An aromatic ring on one strand of the target, a DUF4286 domain-containing protein from Psychroflexus, is the landmark of this site. Several side chains of an 89-residue minibinder gather around this phenylalanine. All structures here are predicted, and every effect on binding comes from a computed score rather than an experiment.

Target: MMFIYNITMQVEASVHQDWYNWVNTSFIPEMLSTKKFTKAVLSEVLQDENQDSFTYSVQFFVPTETHLEAYKQAYASKIEAKISLFKTRVVSFSSTLKIIDQH

Starting binder: MKATLEERKAIYKELITYMNNLAKEKGVTLEELKAAFGGQSKIIQGNAEAEQYFLEEIKDLTLEEAQAFLKRIKNAMTLAAIQIQASKQ

The ring belongs to target F93. Binder helix 4 lies along the stretch from T88 to S95, which helix 2 and the loop after it also reach. Each trial mutates the parent sequence, meaning the best binder so far.

## Trial 1

The mutations are F37→Y + A76→W. Binder loop residue F37 rests on target S92 and F93, and A76 in helix 4 also touches F93. Predicted binding is far weaker, and no reliable complex emerges. Tryptophan may be too large for the alanine's place, though the pair cannot be separated here.

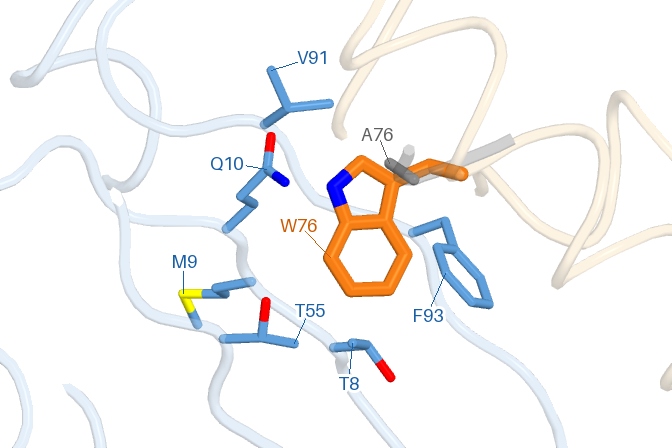
A76→W near target V91 and F93, with the old side chain gray, the new one orange and target residues blue. Here and below, any dashes link polar atoms that lie close in one sampled model; some don't hold up in repeat predictions, and the text doesn't count them.

## Trial 2

F69→L + Q83→M alters helix 4, where F69 covers target T88 and V91 and Q83 hydrogen-bonds to target S95. The variant comes out far behind in the prediction. M83 reaches target N6, F93 and S95, but L69 misses V91, and binder E57 and L61 leave T88. Thinner packing around T88 and V91 is one possible cause.

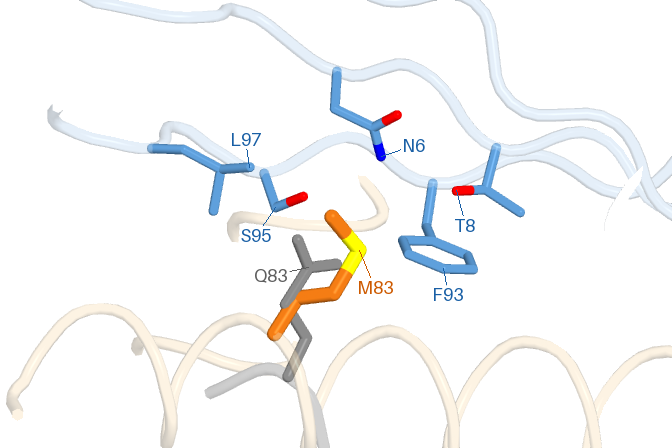
Q83→M with target N6, F93 and S95.

## Trial 3

F37→Y + L61→A changes two loop residues, which touch target S92 and F93, and target T88, respectively. The binder is predicted to bind more weakly. Y37 now meets V91 and F93, A61 has no lasting contact, and binder Q40 loses its hydrogen bond to the S92 backbone. Either the added hydroxyl or the shortened leucine could be responsible.

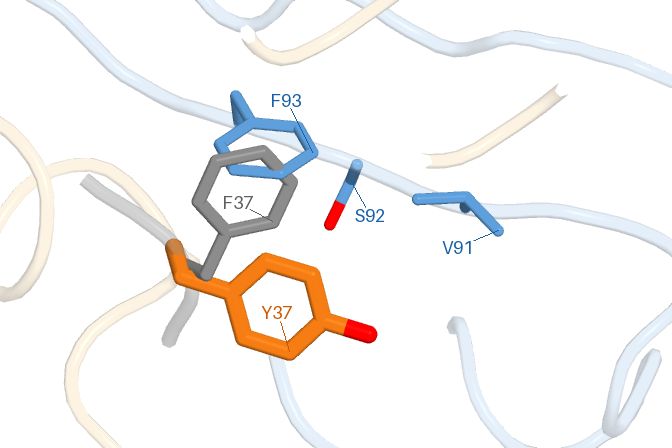
F37→Y with target V91, S92 and F93.

## Trial 4

A80→E replaces a small helix 4 residue lying against target F93. This is expected to hurt. E80 keeps that contact, touches target S94 and hydrogen-bonds to T8 and S95, while binder F37 leaves S92 and L79 leaves F93. Other contacts form too, but they probably do not repay the cost of stripping water from a carboxylate and disturbing its neighbors.

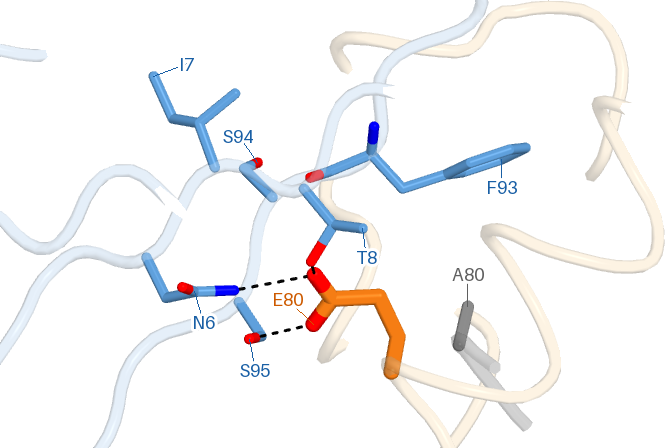
A80→E with target T8, F93, S94 and S95.

## Trial 5

E57→D shortens an acidic helix 3 residue that leans on target T88. The variant is predicted to bind more tightly and becomes the parent sequence. D57 only grazes target K87 and T88, and binder L61 leaves T88, but binder Q40 gains a hydrogen bond to the V90 backbone. The shorter acid may let the binder settle while keeping a negative charge near K87.

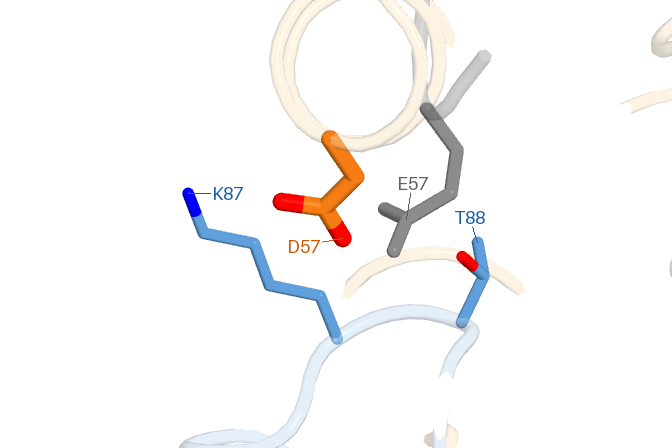
E57→D with target K87 and T88.

## Trial 6

D57→K reverses the charge of the residue skimming target K87 and T88. By the score, the result is far inferior. K57 packs against T88 and binder L61 and R72 gain contacts, yet Q40 loses its bond to target V90. Repulsion from K87 is a plausible reason, since both acids fare better here.

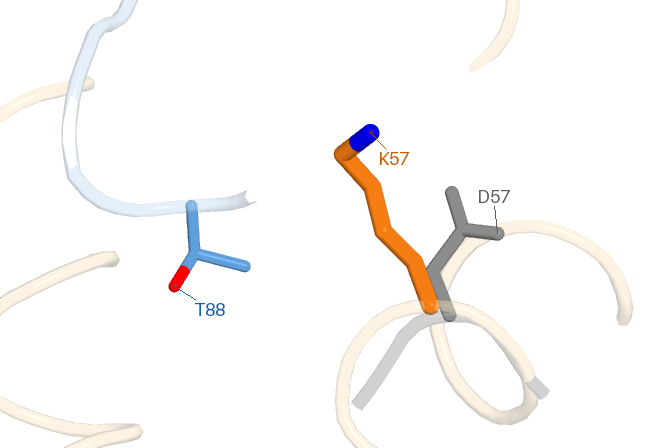
D57→K with target T88, the old binder laid onto the new pose.

## Trial 7

Y53→L changes a helix 3 residue with no persistent target contact. The binder is predicted to bind much more weakly. L53 makes none either, but the pose moves and the bond from binder Q40 to target V90 disappears. The tyrosine may support the binder's own fold.

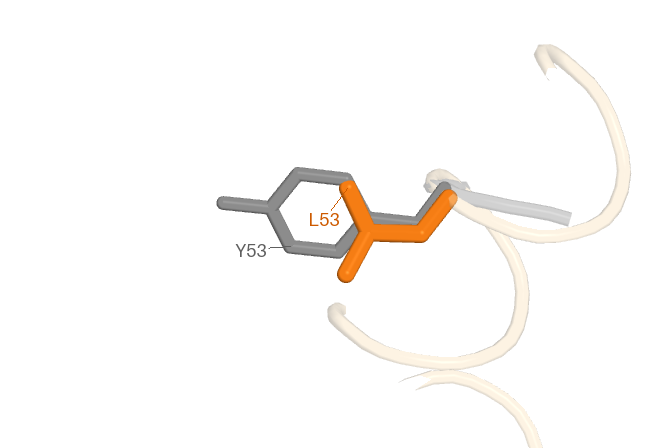
Y53→L, with the old binder laid onto the new pose and no target residue close enough to draw.

## Trial 8

G39→K + D57→K introduces two lysines. Binder loop residue G39 brushes target E80, I83, S84 and S92, while D57 lies by K87 and T88. The pair comes out behind in the prediction. K39 meets target S77, K57 meets T88, and the Q40 bond to V90 is lost. The setback is smaller than with D57→K alone, so K39 does not appear to add to it.

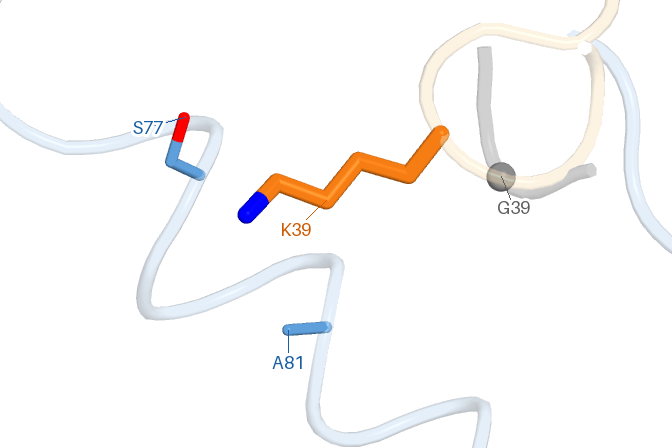
G39→K with target S77 and A81, the old binder laid onto the new pose.

## Trial 9

G39→Y + L79→V changes the glycine facing the target's helix and a helix 4 leucine on target F93. Together they are expected to hurt considerably. Y39 settles on target S84, V79 still touches F93, and binder Q40 gains contact with V91. The contacts do not explain the loss, though valine is poorly suited to helices.

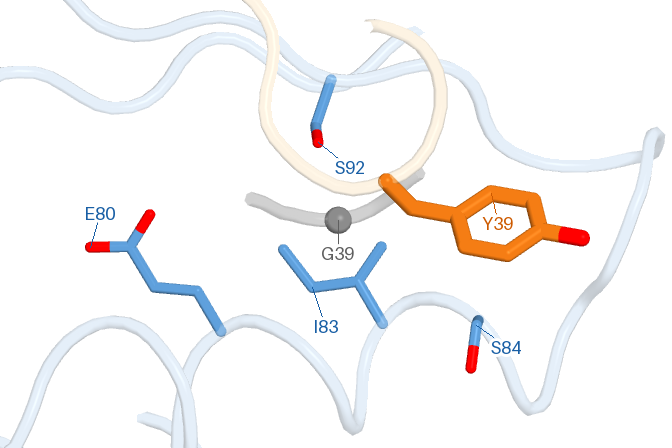
G39→Y with target E80, I83, S84 and S92.

## Trial 10

A36→L enlarges a helix 2 residue whose backbone hydrogen-bonds to that of target S94. Predicted binding is essentially unchanged, and the parent sequence stays. L36 keeps the bond and adds contact with F93, while binder Q40 loses its bond to V90. A main-chain interaction can plausibly survive some changes of side chain.

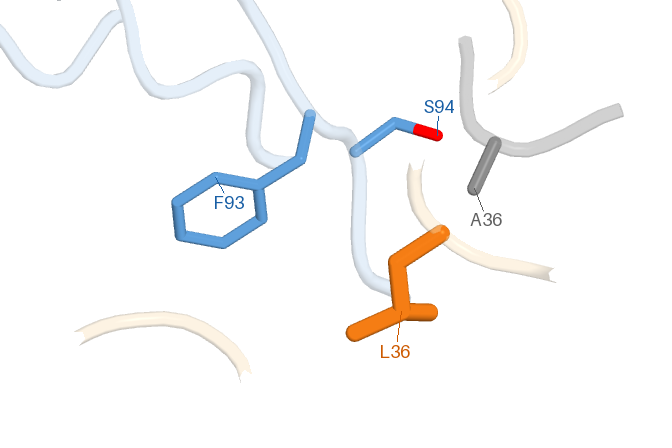
A36→L with target F93 and S94.

## Trial 11

L79→I swaps the leucine on target F93 for its isomer. The variant falls far behind in the prediction. I79 touches both T8 and F93, and the Q40 bond to V90 goes, although trial 10 tolerates that loss. Isoleucine, like valine, branches at the β-carbon, which may strain the helix or its fit against the target.

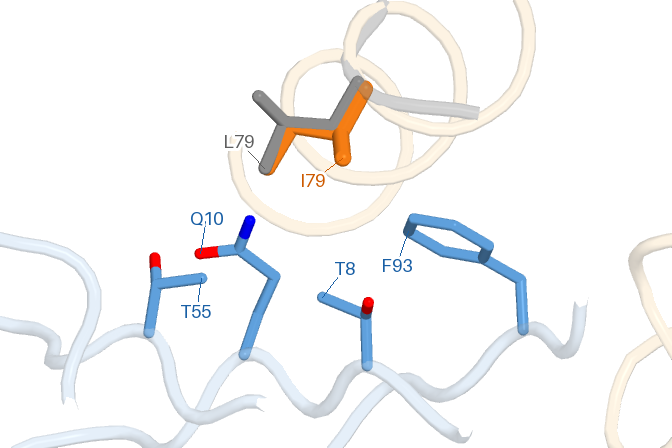
L79→I with target T8, Q10 and F93, the old binder laid onto the new pose.

## Trial 12

L79→A trims the same F93-facing leucine to a methyl group. The score is about level, so the mutation is not kept. A79 still touches F93. Since leucine and alanine both favor helices, shape seems to matter more here than bulk.

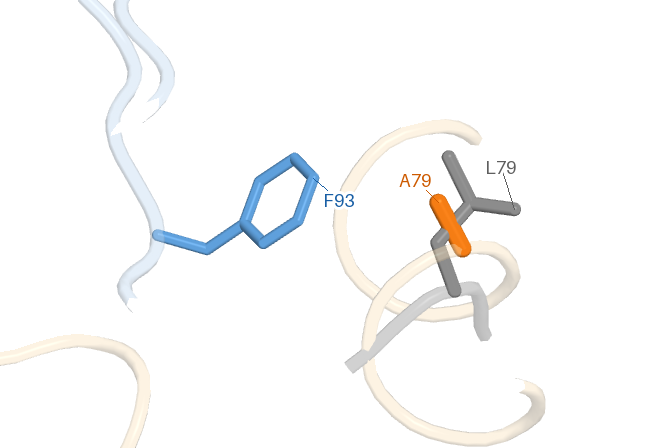
L79→A with target F93.

## Trial 13

R72→Y replaces a helix 4 arginine that forms a salt bridge with target E12 and a hydrogen bond to the T88 backbone. Binding is predicted to be much weaker, with no dependable pose. Tyrosine lacks the charge and is unlikely to bridge both partners, suggesting that the arginine anchors this end.

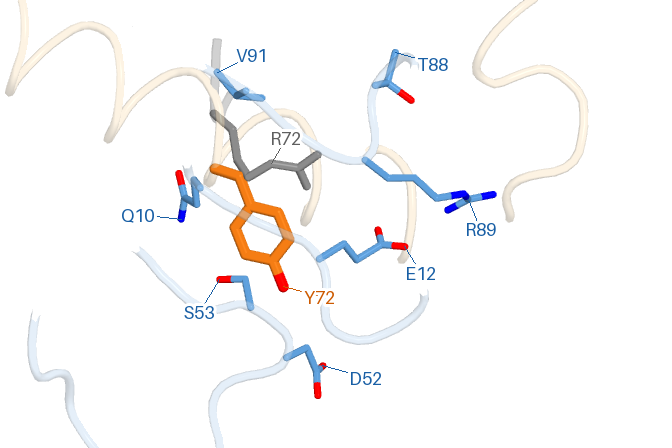
R72→Y with target Q10, E12, T88 and V91.

## Trial 14

A36→E + F69→N puts polar side chains at the backbone link to target S94 and on the contact with T88 and V91. The variant is far inferior by the score, and its placement is uncertain. Losing the ring at 69 would fit trial 2, but the new charge at 36 may also contribute.

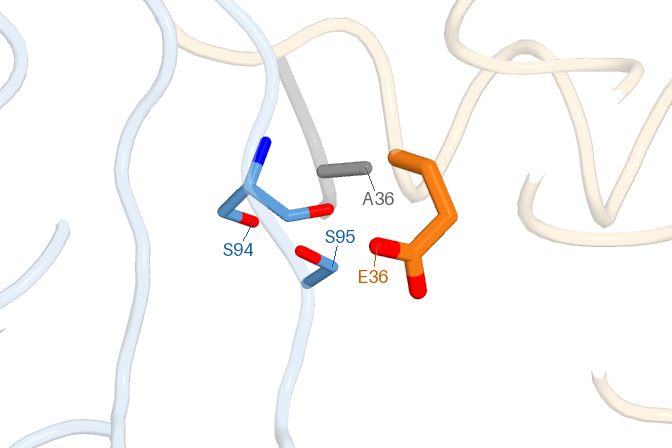
A36→E with target S94 and S95.

## Trial 15

I73→L + Q83→I alters helix 4, where I73 sits on target V91 and Q83 now only grazes target S95. The pair comes out ahead in the prediction, and both mutations enter the parent sequence. L73 keeps V91, I83 packs against S95, and binder L61 returns to T88. Closer nonpolar packing may explain the gain, which cannot be assigned to either mutation alone.

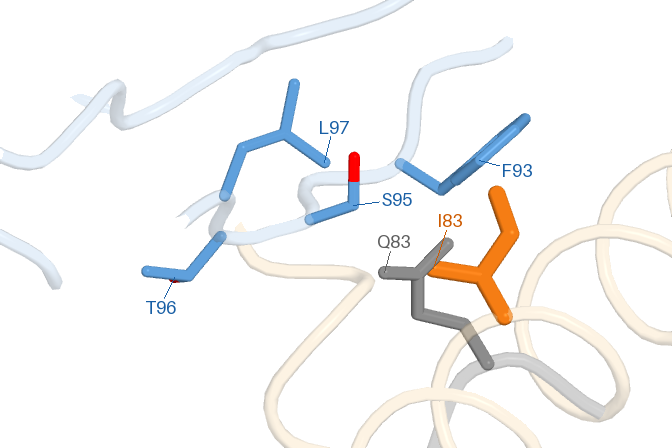
Q83→I with target F93, S95 and L97.

## Trial 16

G39→K + L55→V changes the glycine by the target's helix and a helix 3 leucine with no regular target contact. Predicted binding is much weaker. K39 just reaches target S77, V55 remains out of contact, and binder I83 slides from S95 to F93. Given trial 8, valine disturbing helix 3 is a reasonable suspicion, though it is not tested alone.

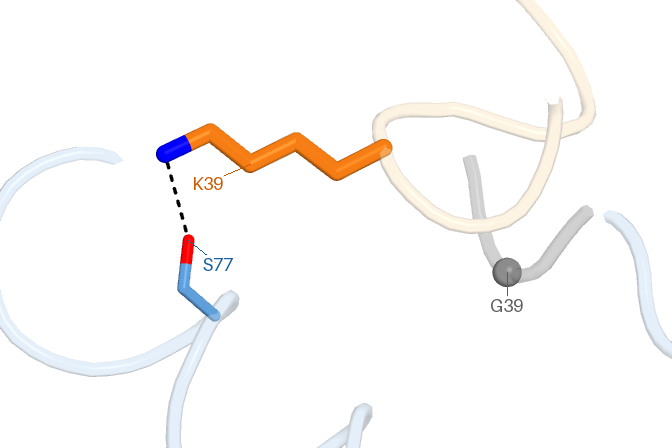
G39→K with target S77, the old binder laid onto the new pose.

## Trial 17

A36→Y + Q40→S changes two residues that hydrogen-bond to the target strand, A36 at S94 and Q40 at the backbone of V90 and S92. The pair is expected to hurt badly, and no trustworthy pose is found. Serine is probably too short to replace glutamine's bonds, and tyrosine may crowd the strand.

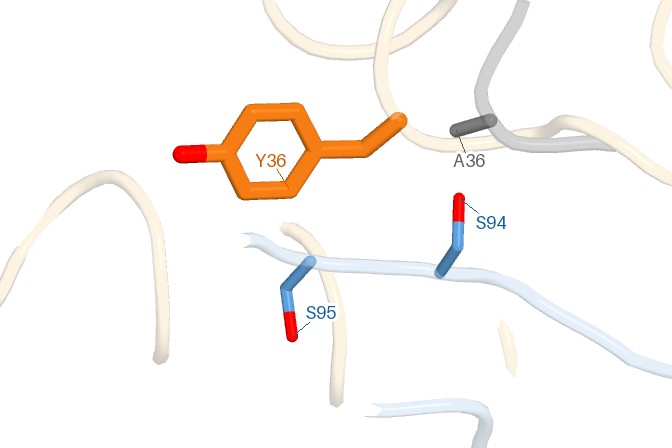
A36→Y with target S94 and S95.

## What the predictions favor

The best design carries E57→D + I73→L + Q83→I. It has a confidently modelled interface and is predicted to bind far more tightly than the starting binder.

Final binder: MKATLEERKAIYKELITYMNNLAKEKGVTLEELKAAFGGQSKIIQGNAEAEQYFLEDIKDLTLEEAQAFLKRLKNAMTLAAIIIQASKQ

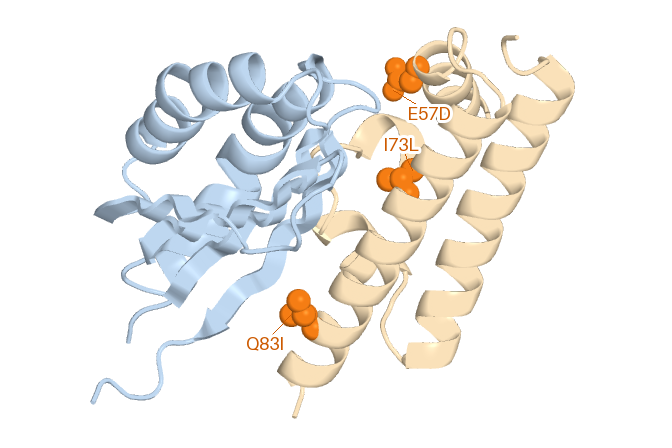
The final complex, with the target pale blue, the binder pale orange and side chains that differ from the start as orange spheres.

The predictions favor a nonpolar face along the target strand. Binder F37, A76, L79 and A80 surround target F93, F69 and L73 cover V91, L61 touches T88, and I83 meets S95. Position 79 accepts leucine or alanine, and position 80 prefers alanine to glutamate.

Polar contacts appear to hold that face in register: binder R72 with target E12 and the T88 backbone, Q40 with the backbone of V90 and S92, and the main chain of residue 36, alanine or leucine, with S94. Near target K87, a short acid is preferred at binder position 57.

The changes to avoid are lysine at 57, isoleucine at 79, glutamate at 80, tyrosine at 72 and leucine at 53, even though that last position lies off the interface. Paired mutations also caution, less firmly, against bulk at 76, valine at 55 or 79, and shrinking F69 or Q40.